# Minibinder design against a bacterial CENP-V/GFA domain-containing protein

Target sequence: MVRGSCLCGAVRFEIDQVRALTHCHCANCRKLTGAAFATYAHVDADKFRFVAGEDMTVAYESAPGSFRHRCKTCGCLTPGKASYLPTVSIPAGLLDDDPDVRPRLHVFTSSRAPWWTIQDDLPQHEKWVPGYEPKS

Starting binder sequence: DEDAIVIMISDFFEADFEEQKEAAEAYLDFLEENVNSDEYSKEMKKDMKIFMKFLKKFIKKYMKKR

All structures and outcomes here come from computational prediction, and real binding may differ.

## Glu19Asp + Phe54Gln

This variant was computed to be about neutral, and the starting design remained the baseline. In the binder's second helix, the shorter Asp19 kept the salt bridge to the target's Lys127 and the contact with Phe108. In the third helix, Gln54 only grazed the target's Tyr84, as phenylalanine had. Little changed chemically at either contact, which may explain the tie.

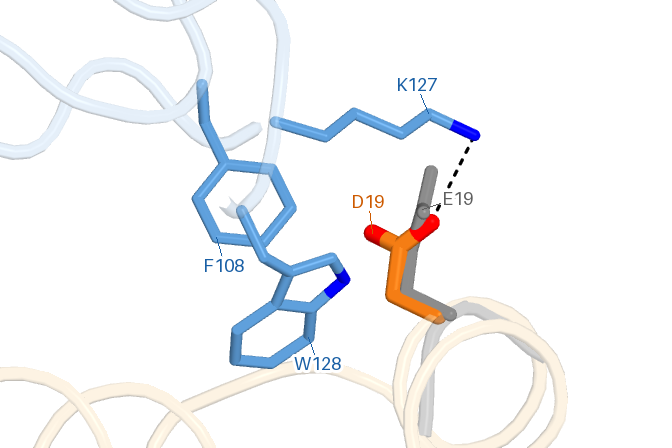
Glu19Asp beside the target's Phe108, Lys127 and Trp128, with the old side chain in gray, the new one in orange and target residues in blue. These views use one predicted model apiece and draw its polar contacts as dashes; the text follows the consensus of the predictions, so the two can differ.

## Glu2Asp + Val6Glu + Ile7Phe + Glu19Asp

These mutations brought a predicted loss, and the binder could not be placed reliably. In its first helix, Val6 had rested against the target's Arg19, His42 and Thr87, and Ile7 against Ala20, Thr22, His42 and Val129. A charge and a bulky ring may fit these sites poorly, although shortening Glu2 could also have disturbed its salt bridge to the target's Arg19.

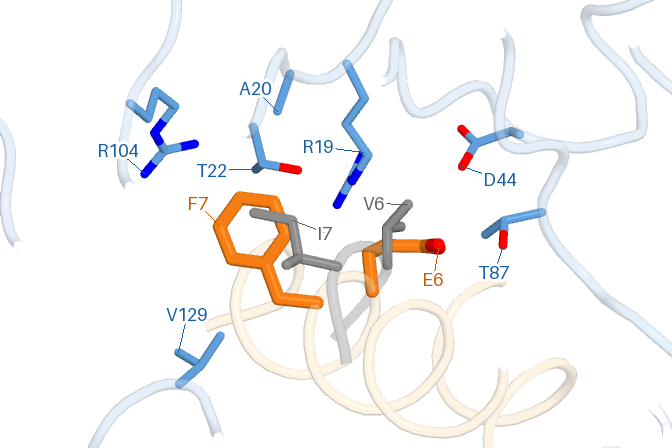
Ile7Phe and Val6Glu with target residues including Arg19, Ala20, Thr22 and Thr87.

## Asp3Trp + Val6Ser + Glu22Asp + Ala26Phe

The variant was predicted to bind far more weakly, with no dependable binding geometry. Tryptophan removed the charge that had paired the binder's Asp3 with the target's Arg19 and Arg104, while serine offered less nonpolar surface than Val6. In the second helix, Glu22 had paired with the target's Lys127 and Ala26 had touched Pro134. Any of these changes could have contributed.

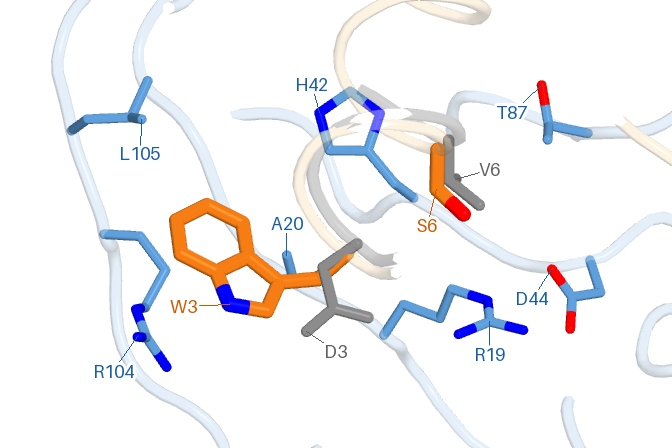
Val6Ser and Asp3Trp near the target's Arg19, His42, Thr87 and Arg104.

## Val6Phe + Tyr62Lys

This pair was computed to be unfavorable. The binder's Phe6 kept valine's partners and also reached the target's Val43 and Asp44, while Lys62 touched Pro64 as tyrosine had. However, the binder lost its Glu2 salt bridge to the target's Arg19 and its Ser10 hydrogen bond to Ser89. The larger ring may have nudged the first helix out of position.

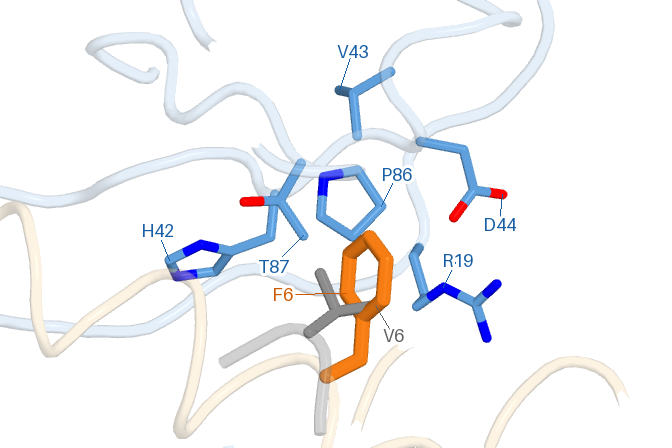
Val6Phe among the target's Arg19, His42, Val43, Asp44 and Thr87.

## Ile7Ala + Glu19Ala

A predicted loss followed these truncations, and the binder's placement became uncertain. Alanine lacks both the bulk with which Ile7 had covered the target's surface around Thr22 and His42 and the charge with which Glu19 had engaged Lys127. Either deficit could account for the result.

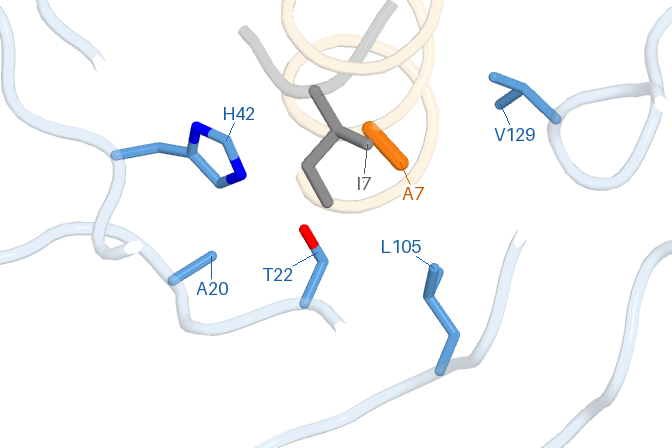
Ile7Ala facing the target's Ala20, Thr22, His42 and Val129.

## Glu2Gln + Phe13Trp + Asp16Tyr + Phe17Tyr

This combination was predicted to bind more weakly and yielded no trustworthy arrangement. The binder's Phe13 had contacted the target's Leu85, Phe17 had met Ala63 and Pro64, and the loop residue Asp16 had brushed Asn28. Larger side chains may have crowded this turn between helices, and Gln2 could no longer form a salt bridge with the target's Arg19.

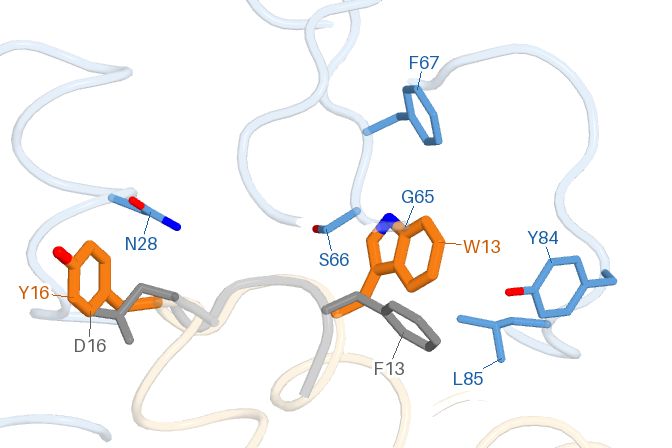
Phe13Trp and Asp16Tyr near the target's Asn28, Ser66, Tyr84 and Leu85.

## Phe12Asp + Glu22Gln

A large loss was predicted, and the complex could not be modelled with confidence. The binder's Phe12 had made only marginal contact with the target's Trp128, which does little to explain the size of the effect. Aspartate there may have destabilized the binder's own fold. Gln22 also gave up the charge that had paired with the target's Lys127.

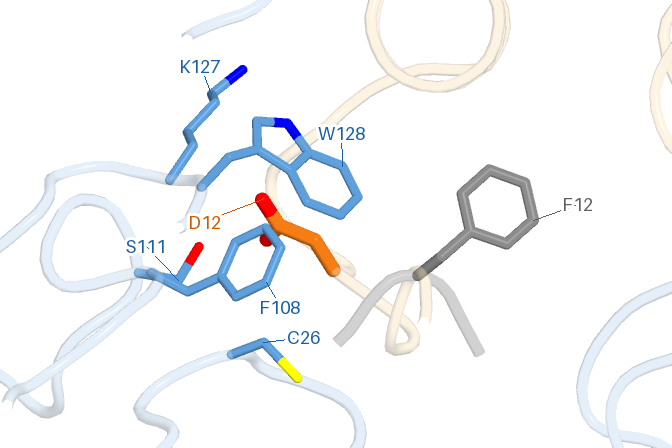
Phe12Asp, laid onto the earlier design's pose, near the target's Phe108, Lys127 and Trp128.

## Asp16Glu + Glu43Asp

Predicted binding was essentially unchanged, so the starting design stayed the baseline. The binder's longer Glu16 made fuller contact with the target's Asn28. In the third helix, Glu43 had sat near the target's like-charged Asp46, whereas Asp43 had no consistent partner. Merely withdrawing that negative charge appeared to offer little.

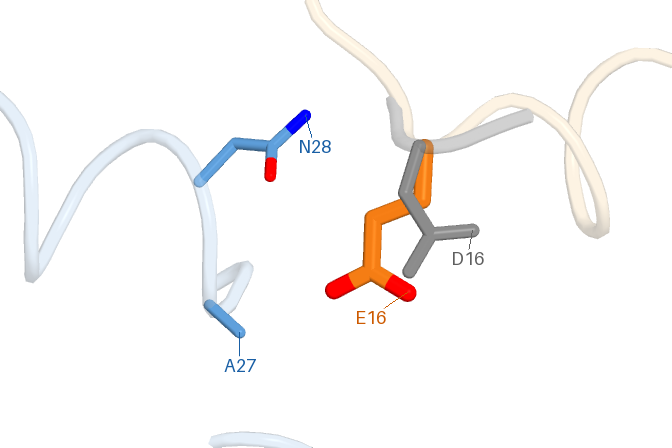
Asp16Glu beside the target's Ala27 and Asn28.

## Glu19Asp + Glu43Lys + Asp47His + Phe54Gln

This variant was predicted to bind more tightly and became the baseline. The binder's Glu43 and Asp47 had faced the target's acidic Asp46 and Asp44. Lys43 now formed salt bridges with both, despite lying near the target's positive Arg19 and Lys47. His47 hydrogen-bonded to the target's Asp44 and preserved the contact with Pro86.

The binder's Asp19 kept its salt bridge and reached the target's Trp128, while Gln54 settled against Tyr84. Because those two mutations had been neutral as a pair, the gain probably came from turning repulsion into attraction at positions 43 and 47, whose separate contributions remained unknown.

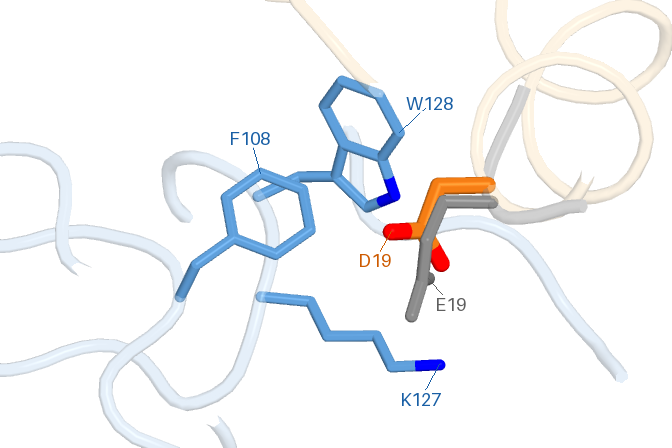
Glu19Asp with the target's Phe108, Lys127 and Trp128.

## Ile7Lys + Glu14Leu

Against the new baseline, these mutations were computed to be unfavorable. The binder's Lys7 hydrogen-bonded to the target's Thr22 but abandoned isoleucine's contacts with Ala20 and His42. Leu14 still touched the target's Tyr40 but could not reproduce glutamate's hydrogen bond to Ser89. The binder's Val6 and Ser10 also lost contacts with the target's His42, suggesting a less well seated first helix.

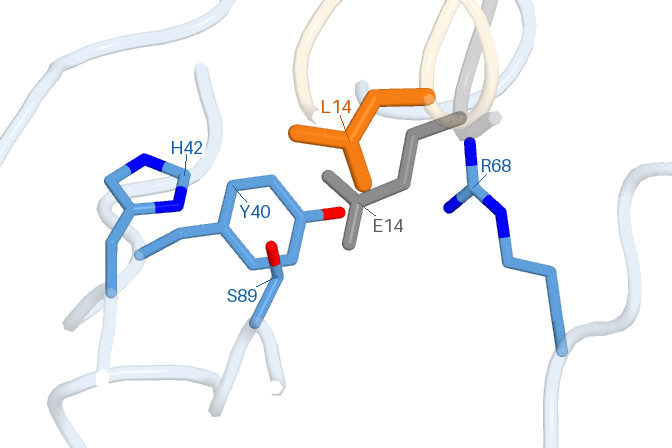
Glu14Leu among the target's Tyr40, His42, Arg68 and Ser89.

## Ile7Asn + Gln54Leu

The prediction was again for weaker binding. The binder's Asn7 left the target's Ala20, Thr22 and His42 and merely skimmed Arg104, and the salt bridge from the binder's Asp1 to that arginine disappeared. Leu54 met the target's Tyr84 just as glutamine had, making the loss of nonpolar bulk at position 7 the likelier cause.

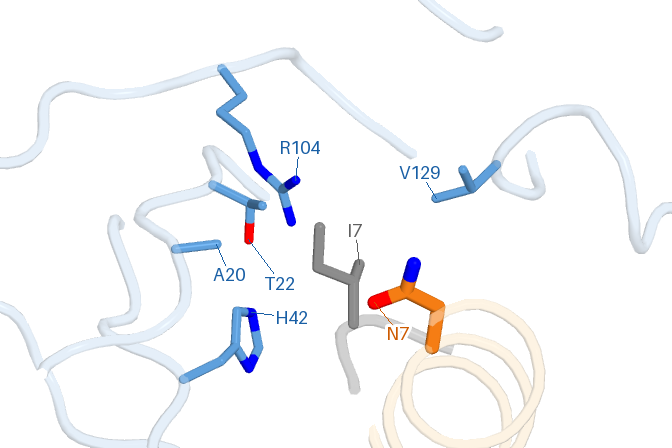
Ile7Asn near the target's Ala20, Thr22, His42, Arg104 and Val129.

## Ala4Trp + Ser10Tyr + Asp19Tyr + Ile50Trp

Adding these aromatic residues produced a predicted loss. The binder's Tyr10 lay against the target's Tyr40, His42 and Ser89 but lacked serine's hydrogen bonds to His42 and Thr87. Tyr19 traded the salt bridge to the target's Lys127 for a hydrogen bond to Ser111. Trp4 reached the target's Leu105, Val129 and Pro130 in place of alanine's partner Tyr132, and Trp50 extended from Pro86 to Tyr84 and Leu85.

Meanwhile, the binder's Ile7 drew away from the target's Ala20 and His42. The added bulk may have displaced the first helix, though no single mutation could be blamed.

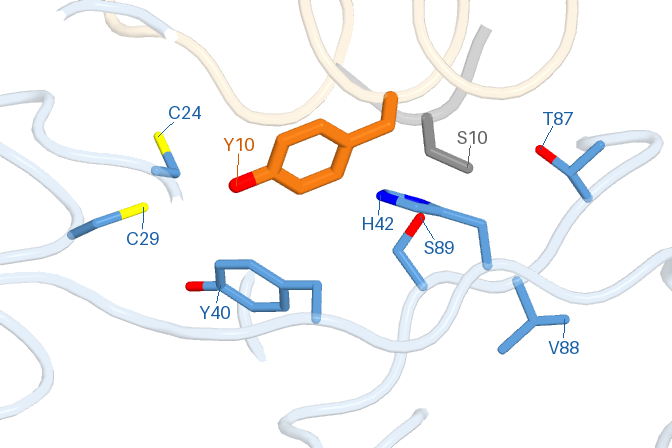
Ser10Tyr among target residues including Tyr40, His42, Thr87 and Ser89.

## Phe30Trp + Ile50Met

This pair gave a predicted gain and was carried into the baseline. In the binder's second helix, Trp30 retained phenylalanine's contact with the target's Tyr132. In the third, Ile50 had reached only the target's Pro86, whereas Met50 spanned Tyr84, Leu85 and Pro86. A long, flexible side chain plausibly suits this largely nonpolar loop. Tryptophan had reached the same residues in the preceding variant, however, so coverage alone did not guarantee a gain, and Trp30 may share the credit.

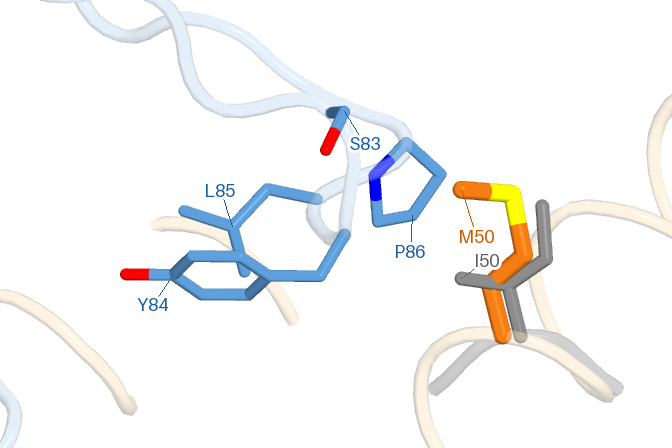
Ile50Met against the target's Ser83, Tyr84, Leu85 and Pro86.

## Asp3Glu + Met8Gln

The variant was computed to be strongly unfavorable. The binder's Glu3 still touched the target's Arg19 but no longer formed aspartate's salt bridge, despite having the same charge. Met8 had lain against the target's Tyr132, whereas the polar Gln8 only brushed Val129. The binder's Val6 also parted from the target's His42. Charge geometry and nonpolar contact may both have mattered here.

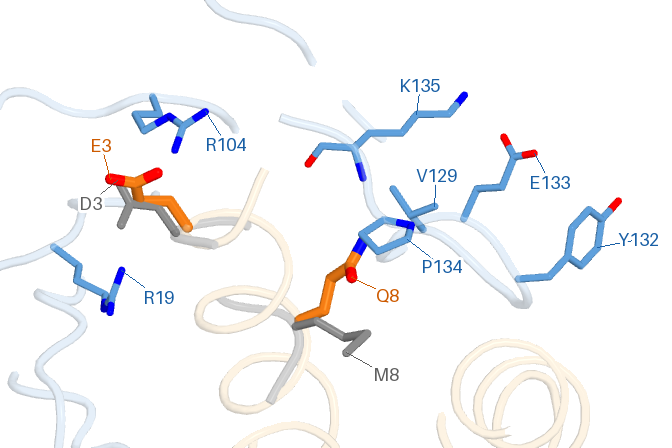
Asp3Glu and Met8Gln with target residues including Arg19, Arg104, Val129 and Tyr132.

## Glu14Gln + Tyr27His

Tighter binding was predicted, and both mutations joined the baseline. The binder's Gln14 kept glutamate's hydrogen bond to the target's Ser89 and its contact with Arg68, and also touched Tyr40. Unlike the leucine tried earlier, glutamine removed the charge while preserving hydrogen bonding.

The binder's His27 stayed on the target's Trp128 but relinquished tyrosine's contacts with Tyr132 and Glu133. The binder's Trp30 and Glu33 then reached the target's Glu133 and Pro134, respectively, perhaps because the smaller ring left room. Neither mutation was tested alone.

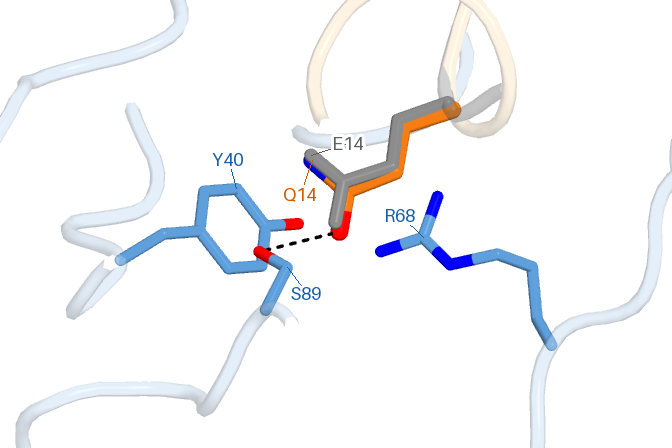
Glu14Gln beside the target's Tyr40, Arg68 and Ser89.

## Ala4Asp + Lys65Asn

These mutations led to a large predicted loss, leaving the baseline in place. The binder's Asp4 gained a salt bridge to the target's Arg104 but gave up alanine's contact with Tyr132. The binder's Met8 also left that tyrosine, and Trp30 left the target's Glu133. Position 65 had no lasting target contact in either form, so the likelier explanation was that a charge at position 4 disrupted the nonpolar contacts around the target's Tyr132.

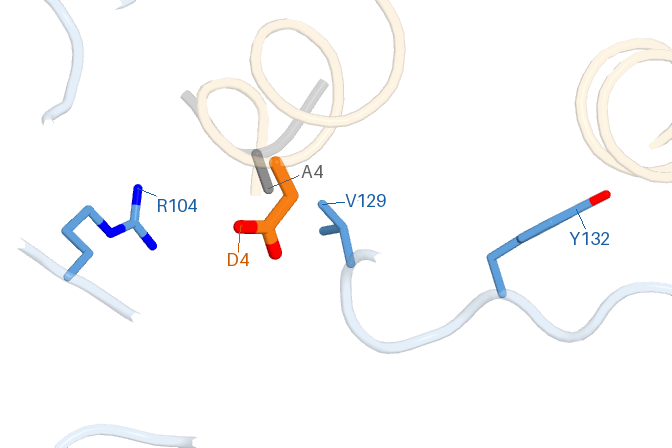
Ala4Asp near the target's Arg104, Val129 and Tyr132.

## The final design

The best design carried Glu14Gln + Glu19Asp + Tyr27His + Phe30Trp + Glu43Lys + Asp47His + Ile50Met + Phe54Gln. It was predicted to bind far more tightly than the starting design, with a confidently modelled interface.

Final binder sequence: DEDAIVIMISDFFQADFEDQKEAAEAHLDWLEENVNSDEYSKKMKKHMKMFMKQLKKFIKKYMKKR

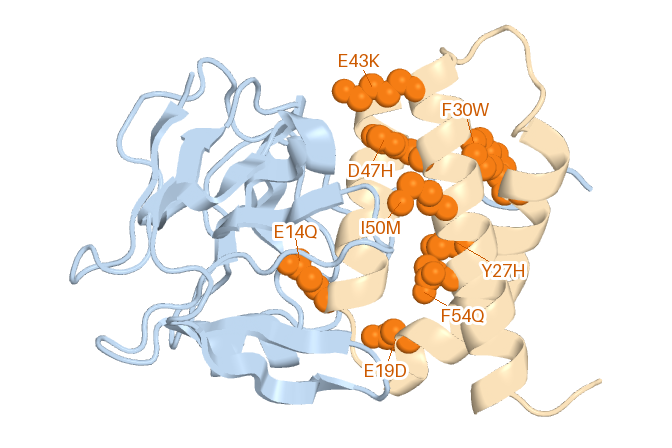
The final complex, with the target in pale blue, the binder in pale orange and side chains that differ from the start as orange spheres.

## What this target wants from a binder

Since mutations always came in groups, the preferences at individual positions are inferences. The predictions favored a closely fitted first helix, with branched nonpolar Val6 and Ile7 around the target's His42, a small hydrogen-bonding Ser10 at Thr87, and a polar Gln14 at Ser89. They also favored keeping Asp3 paired with the target's Arg19, and Ala4 and Met8 against Tyr132.

Around the target's Trp128 and Tyr132, the favored binder had Phe12, a compact ring at 27 and tryptophan at 30, with acidic residues at 19 and 22 facing Lys127. In the third helix, the predictions favored Lys43 and His47 opposite the target's Asp44 and Asp46, and a flexible nonpolar Met50 along the loop from Tyr84 to Pro86.

They argued against acids facing the target's acidic patch, extra aromatic bulk in the first helix, and small or polar replacements for that helix's nonpolar contacts. A new salt bridge or hydrogen bond did not appear to compensate for losing that fit.